Editing a minibinder against an ArsR family regulator

The target is an ArsR family transcriptional regulator from Tistrella.

Target sequence: MTERDLTDRMDPAAGRRLAILRILIDQDGAANESVIGTNLWALQYRGLASAPDTVRADLDHLRDAGLVRTDWYRGMVMGAEITPRGRLYLRRQVPAVPGVAYPLIGD

Starting binder: SIEEEVREEAERILGEDIELDLLERGKDEDDYIAVQYSIVKAGDDKASFSYLIDKSDPDEAIEIGKAIPPGFDEDDMDEISEFILSKFAERIRQ

Computed backbone of the complex, before any changes:
């Protein structure tokens, strides 16, 4: 059983939100909601777990935690950029945030 | 409908059945609309695209972003995107 499987079983939204931070790193720091959703789908977050409304709610959560900054293309398409604090979060150099899985040592 | 026409054309271009998700956003009073679509081929490959279309210049769509996994041919996806954008441009001119 993989680390992702264990995280998803306990709190799948928390694992998904950590995955979004990693997706943003892979996307050179920023991506729109469709790119994020497609990458989540490829990580086996299927159905509603990668739907636009879910991605938007996850981005709101991450923004409220200071881990991403969000913006809108003409108010219609949501985009996100990882913050310096979000990058530190992936390195375990800031405290864990409720609702976002904390990277394990060796991640 | 545009969605049905897009599904048929995408299946013709890709040569296989697909799952299409096509979303349009925007109000009547907005100067732009957003068109977002994704395609899943039989199996596990998903591609997605997002565009903004200026209603005053609907033939000049702005690509906001895309995700194309290795299982999709970029030329095929360009053809599909051009078809989708042409259908929305035609509707906007009406």
């Amino acid at each position: 059983m993989t680390e992702r499987d264990l995280t998803d079983r306990m709190d799948p939204a928390a694992g998904r939100r950590l995955a979004i931070l990693r997706i943003l790193i892979d996307q050179d720091g920023a991506a729109n909601e469709s790119v994020i959703g497609t990458n989540l789908w490829a990580l086996q977050y299927r159905g509603l777990a990668s739907a636009p409304d879910t991605v938007r709610a996850d981005l709101d959560h991450l923004r409220d935690a200071g881990l991403v900054r969000t913006d809108w293309y003409r108010g219609m398409v949501m985009g996100a950029e990882i913050t310096p604090r979000g990058r530190l979060y992936l390195r375990r150099q800031v405290p864990a945030v409720p609702g976002v899985a904390y990277p394990l040592i060796g991640d | 409908s545009i969605e049905e026409e897009v599904r048929e054309e995408a299946e013709r271009i890709l040569g296989e059945d697909i799952e299409l998700d096509l979303l349009e956003r925007g109000k009547d009073e907005d100067d732009y609309i957003a068109v977002q679509y994704s395609i899943v081929k039989a199996g596990d490959d998903k591609a997605s695209f997002s565009y903004l279309i200026d209603k005053s210049d609907p033939d000049e769509a702005i690509e906001i972003g895309k995700a194309i996994p290795p299982g999709f041919d970029e030329d095929d996806m360009d053809e599909i995107s051009e078809f989708i954008l042409s259908k929305f441009a035609e509707r906007i001119r009406q």

None of these binders has been made or assayed, and all structures and binding effects are computed predictions.

Design 1 edits the starting binder, the first parent, with Y to I at position 32 and D to Y at position 44. Binder Y32 hydrogen-bonds to target R74 and packs against it and M76, while binder D44 rests on target W41 and forms a salt bridge with R46. The pair is predicted to be strongly deleterious. No reliable pose emerges. Either the lost hydroxyl or the lost negative charge could be responsible.

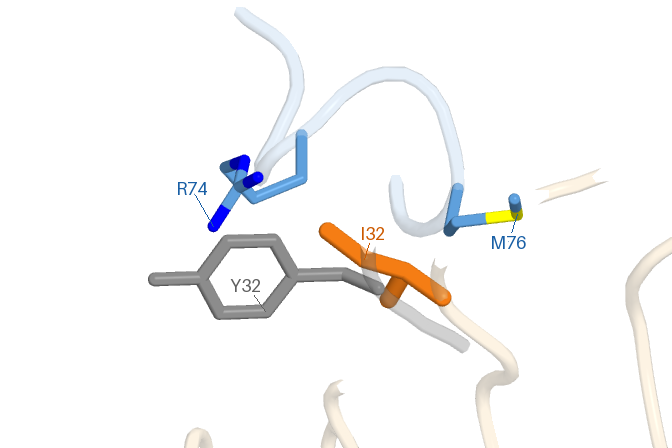
Y to I at position 32 near target R74 and M76, with the old side chain gray, the new one orange and target residues blue. In every panel, a dashed line is a polar contact in that particular model; the text follows the consensus of the predictions, so the two can differ.

Design 2 changes L to R at position 23, which only grazes target P52, and D to S at position 44, the partner of target W41 and R46. The predicted effect is again strongly deleterious, and the binder's placement is uncertain. Both designs so far remove the acid facing target R46, which suggests it matters, though neither isolates it.

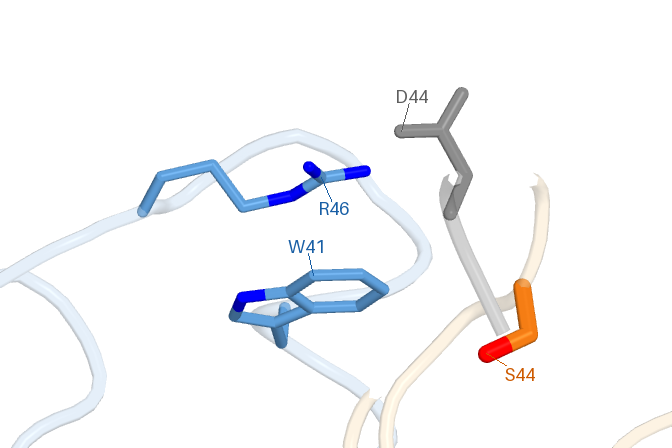
D to S at position 44, overlaid on the parent's pose, with target W41 and R46.

Design 3 carries V to I at position 40 and G to S at position 71. Binder V40 packs on target W41, and binder G71, in a loop, has no lasting contact. This is predicted to be beneficial and becomes the parent. Binder I40 still meets target W41, and binder S71 stays clear. An extra carbon may cover the indole ring better, but the serine could also contribute.

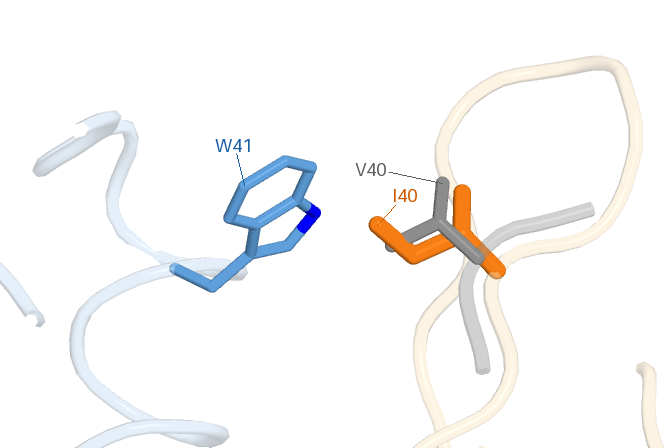
V to I at position 40, with target W41.

Design 4 has one edit, R to V at position 25, a strand residue that lies against target M76 and near the like charge of R56. It is predicted to be neutral, so the parent stays. Valine keeps the M76 contact and removes the charge, and binder S48 gains a hydrogen bond to the backbone of target S34. The apparent repulsion seems to cost little overall.

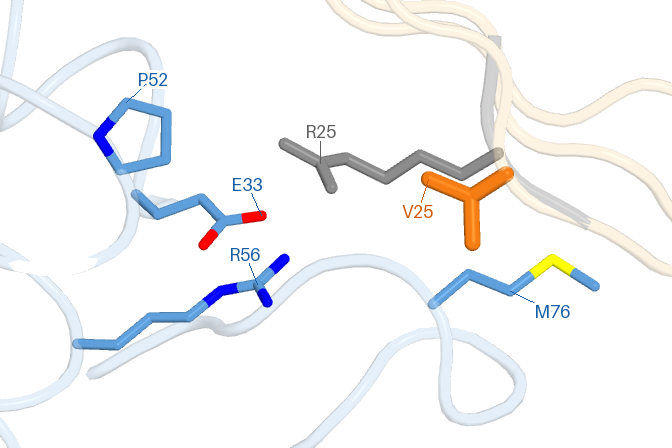
R to V at position 25, with target E33, P52, R56 and M76.

Design 5 combines F to S at position 49, which brushes target S34, with L to Y at position 52, which packs on target Y73 and R74. A strongly deleterious effect is predicted. Binder S49 makes no stable contact. Binder Y52 hydrogen-bonds to the backbone of target Y73 and packs on Y73 and M76, leaving R74, while binder I64 trades its backbone hydrogen bond to target N32 for packing. The larger ring may shift the fit, or serine may weaken the strand.

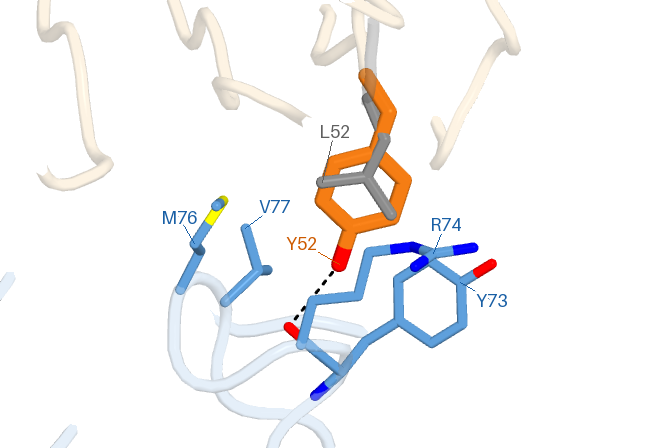
L to Y at position 52, with target Y73, R74, M76 and V77.

Design 6 makes D to Y at position 30 and Y to Q at position 32. Binder D30 sits in a loop against target M76, and binder Y32 bonds to and packs on target R74. Together they are predicted to be strongly deleterious. The model cannot settle on a pose. Glutamine can hydrogen-bond but offers the arginine no aromatic face, although the bulk added at position 30 may also be at fault.

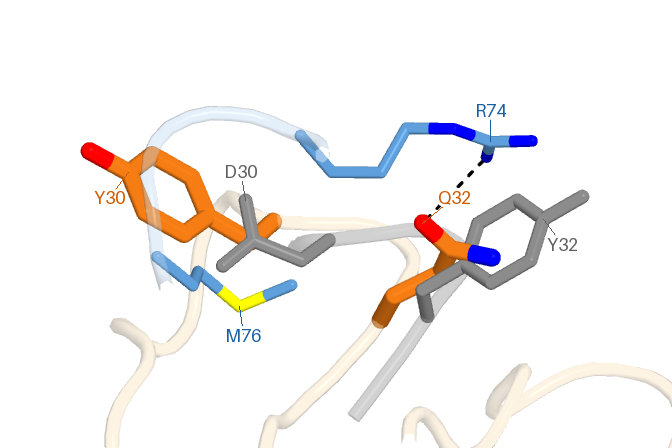
D to Y at position 30 and Y to Q at position 32, with target R74 and M76.

Design 7 introduces K to V at position 46 and A to V at position 67. Binder K46 lies along target T38 and W41, and binder A67 meets V35 and T38 of the same target helix. The prediction is strongly deleterious, with no dependable pose. Valine may be too short to replace the lysine, too bulky to replace the alanine, or both.

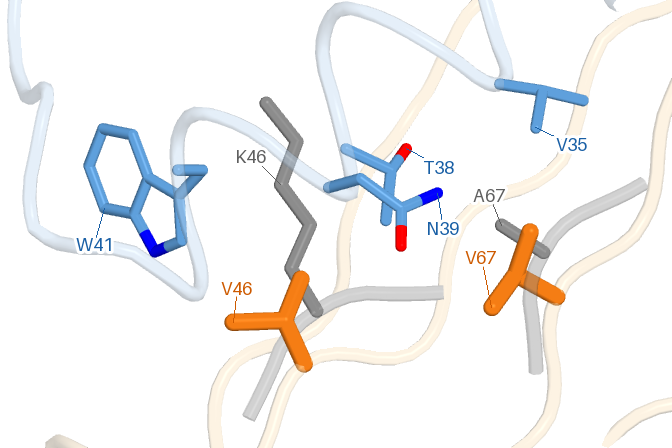
K to V at position 46 and A to V at position 67, with target V35, T38, N39 and W41.

Design 8 changes only F to R at position 49, the strand residue that skims target S34. The edit is predicted to be beneficial, and this design is the new parent. Binder R49 has no persistent target contact, but its neighbor S50 gains a hydrogen bond to target N32. The benefit is probably indirect, perhaps a small adjustment in how the strand sits.

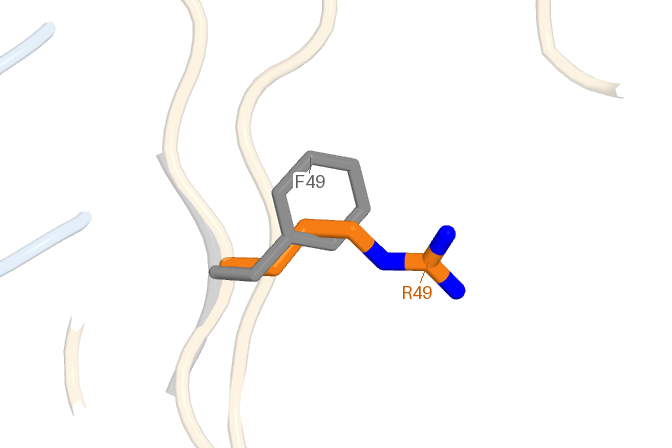
F to R at position 49, with no target residue close enough to draw.

Design 9 pairs G to N at position 26, a loop residue just touching target M76, with Q to Y at position 36, which packs on target V77. It is predicted to be strongly deleterious and yields no trustworthy pose. Tyrosine may crowd the space beside V77, or the loop may need glycine's flexibility.

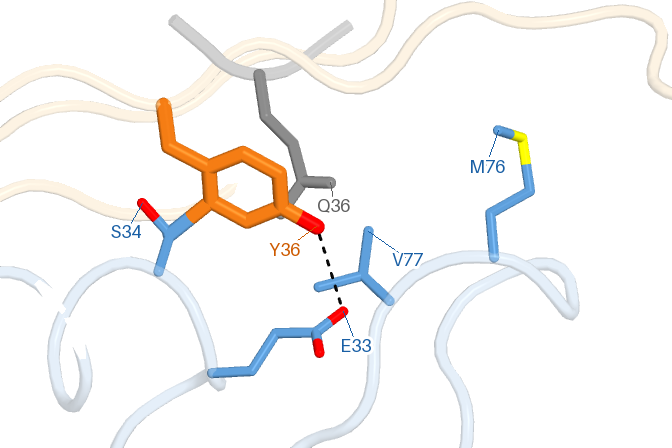
Q to Y at position 36, with target E33, S34, M76 and V77.

Design 10 edits two loop residues that have no regular target contact, K to E at position 27 and D to P at position 31. The predicted result is deleterious. Neither new residue engages the target, yet binder Q36 loses its packing on target V77. A stiffer or differently charged loop might displace the adjoining strand, but the contacts give no direct explanation.

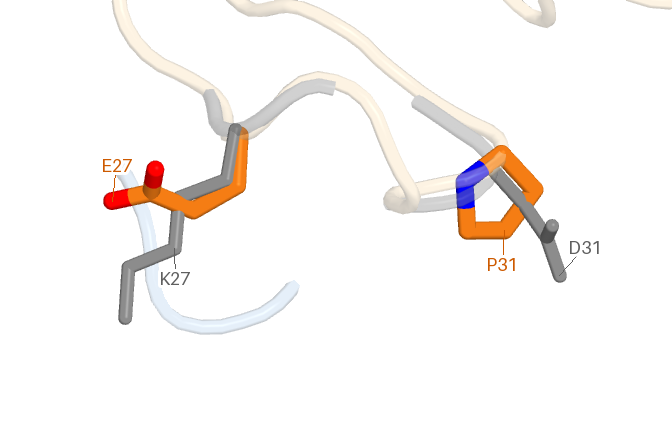
K to E at position 27 and D to P at position 31, with no target residue close enough to draw.

Design 11 makes Y to P at position 32 alone, replacing the ring that bonds to target R74 and packs on R74 and M76. This is predicted to be strongly deleterious. Proline still touches both but loses the hydrogen bond. Binder D31 takes over from D30 against target M76, and binder D54 gains a salt bridge with target R74, without making up the loss. Proline may distort the strand, and like isoleucine and glutamine it lacks tyrosine's combination of aromatic ring and hydroxyl.

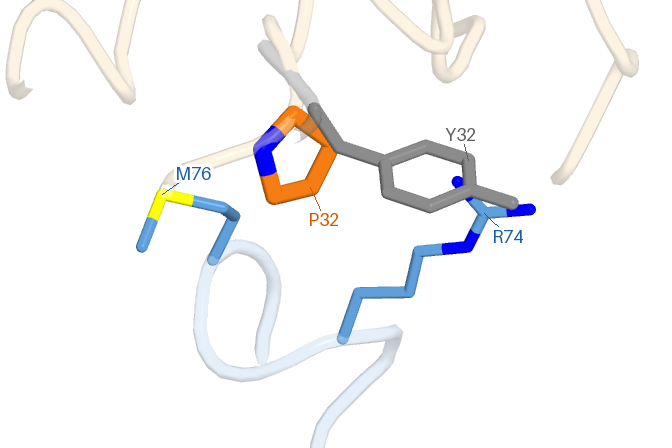
Y to P at position 32, with target R74 and M76.

Design 12 has I to V at position 39, which holds no target contact, and L to I at position 52, which packs on target Y73 and R74. The predicted effect is neutral, and the parent is kept. Binder V39 stays clear, binder I52 touches only target Y73, and binder S50 switches its hydrogen bond from target N32 to S34. A hydrophobic residue of the same size appears adequate at position 52.

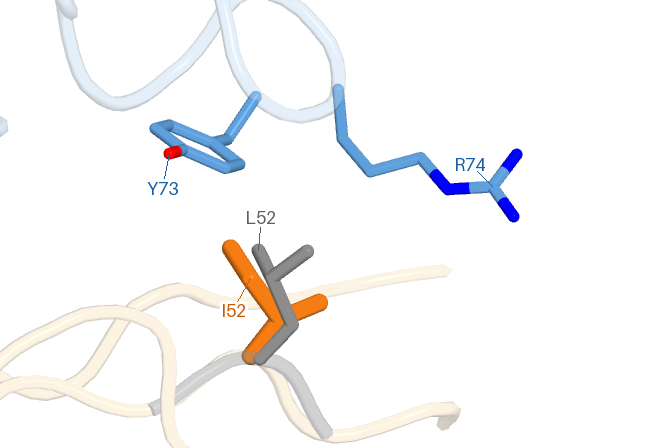
L to I at position 52, with target Y73 and R74.

Design 13 tests K to N at position 46, where the lysine spans target T38 and W41. On its own, this edit is predicted to be strongly deleterious. Asparagine retains W41 but no longer reaches T38. As with valine, the side chain is shorter and uncharged, so reach or charge may be what is missing.

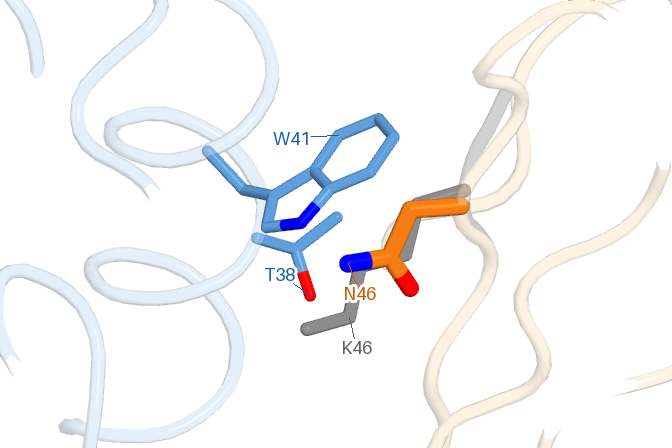
K to N at position 46, with target T38 and W41.

Design 14 combines Q to I at position 36, against target V77, with K to A at position 41, which has no steady partner on the target. The pair is predicted to be beneficial and gives the next parent. Binder I36 packs on target V77, and binder A41 remains out of contact. Binder R25 gains a salt bridge with target E33 and a hydrogen bond to the backbone of target M76, while binder D44 stops packing on target W41. Isoleucine favors strands and plausibly suits a valine partner better than polar glutamine or bulky tyrosine, though the alanine may share the credit.

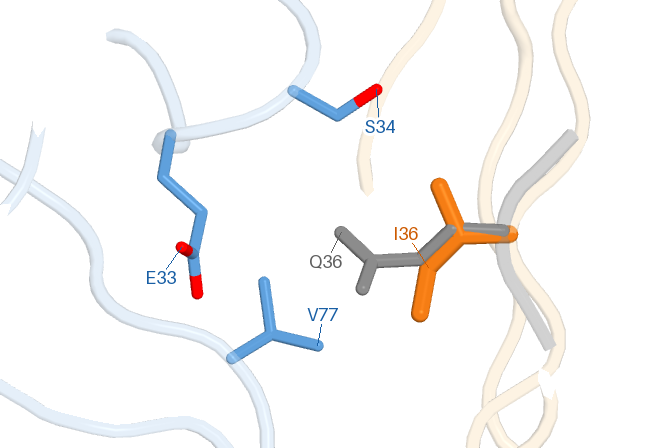
Q to I at position 36, with target E33, S34 and V77.

Design 15 applies I to V at position 39 and L to I at position 52 to this parent, where the first is out of contact and the second meets target Y73 and R74. Once more the prediction is neutral, and neither edit is retained. Binder I52 keeps only target Y73, and binder Y32 picks up target M76. These small packing shifts seem to balance.

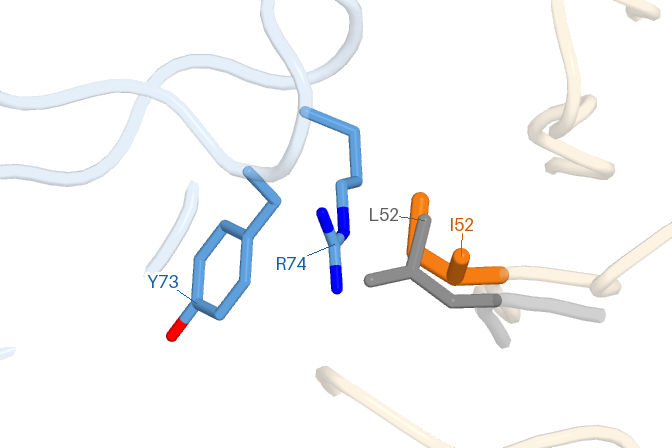
L to I at position 52, with target Y73 and R74.

Design 16 makes K to L at position 46, against target T38 and W41, and S to N at position 50, which hydrogen-bonds to target N32. The edits are predicted to be strongly deleterious, leaving the pose unresolved. Leucine's hydrophobicity may be no substitute for lysine's length and charge, but the larger residue at position 50 could also interfere.

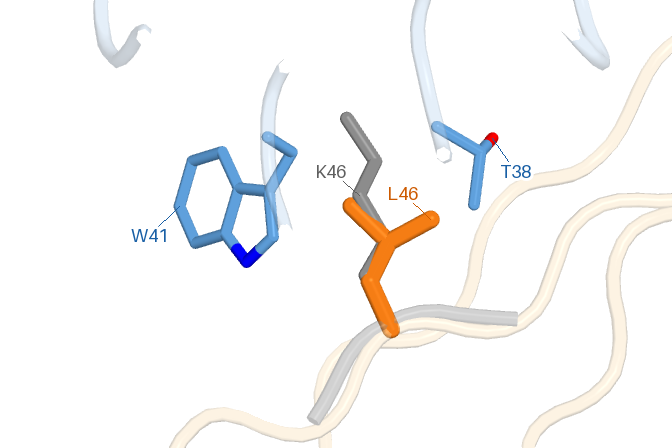
K to L at position 46, overlaid on the parent's pose, with target T38 and W41.

Design 17 joins L to I at position 52, beside target Y73 and R74, with D to E at position 59, a loop residue without a target partner. It is predicted to be neutral and does not replace the parent. Binder I52 keeps both contacts this time, and binder E59 makes none. Each edit preserves the side chain's character, which likely explains the tolerance.

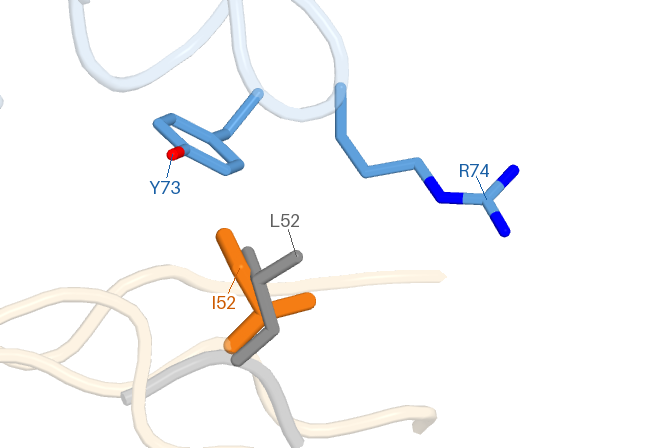
L to I at position 52, with target Y73 and R74.

Design 18 carries R to V at position 25 and A to P at position 42. Binder R25 now pairs with target E33, bonds to and packs on target M76, and remains near target R56, while binder A42 is a loop residue with no stable contact. The predicted outcome is neutral, so the parent stands. Binder V25 keeps only the M76 packing, binder Y32 also meets that methionine, and binder P42 stays clear. Losing the polar bonds may be offset by relief from the like charge.

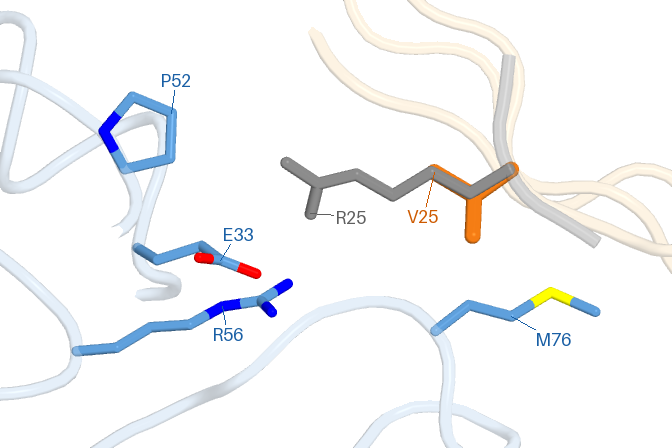
R to V at position 25, with target E33, P52, R56 and M76.

Design 19 makes R to F at position 49, which has no lasting contact, and S to T at position 50, the hydrogen-bond partner of target N32. This is predicted to be deleterious. Binder F49 grazes target S34, and binder T50 gives up the bond and packs on target V77. Binder I36 loses V77, and binder L52 loses target Y73 and R74, although binder Y32 and I64 gain packing on target M76 and N32, respectively. Threonine's methyl may displace its neighbors, but undoing the favorable edit at position 49 could be enough.

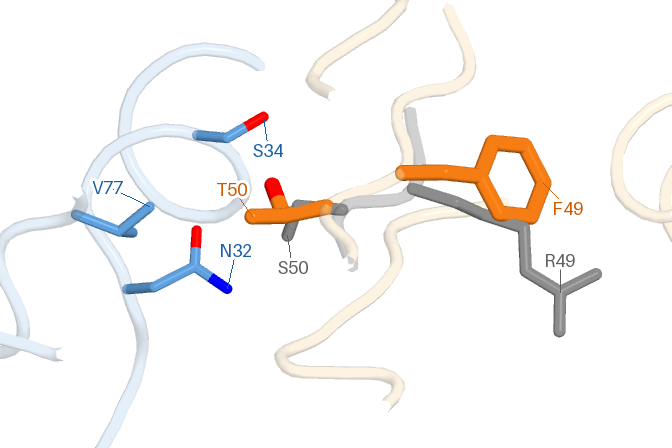
R to F at position 49 and S to T at position 50, with target N32, S34 and V77.

The best binder is design 14, predicted to be far better than the start and modelled with a confident interface. It carries Q to I at position 36, V to I at position 40, K to A at position 41, F to R at position 49 and G to S at position 71.

Final binder: SIEEEVREEAERILGEDIELDLLERGKDEDDYIAVIYSIIAAGDDKASRSYLIDKSDPDEAIEIGKAIPPSFDEDDMDEISEFILSKFAERIRQ

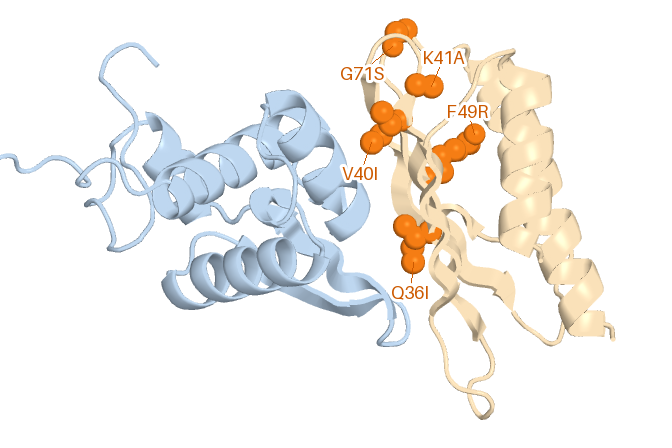
The final complex, with the target pale blue, the binder pale orange and side chains that differ from the start as orange spheres.

The predictions favor a binder whose strands cover both the target helix bearing S34, T38 and W41 and the stretch from target Y73 to V77. Along the helix, they favor lysine at binder position 46 across target T38 and W41, isoleucine at 40 on W41, and an acid at 44 facing the nearby target R46. Small residues complete this side, with binder S48 bonding to target S34 and T38, binder S50 bonding to target N32, and binder A67 against target V35 and T38.

On the other stretch, they favor tyrosine at binder position 32 for target R74 and medium aliphatic side chains nearby: isoleucine at 36 on target V77, leucine or isoleucine at 52 on target Y73, and I64 on both, with its backbone bonded to target N32. Binder D30, A34 and position 25 cover target M76, with arginine or valine acceptable at 25. Arginine is preferred to phenylalanine at binder position 49 despite making no steady contact.

The clearest things to avoid are proline at binder position 32 and a shorter, uncharged residue at 46. With less certainty, since the edits come in pairs, the predictions also disfavor other replacements at 32, losing the acid at 44, tyrosine at 36 or 52, larger residues at 50 or 67, and altering the loop around 26 to 31.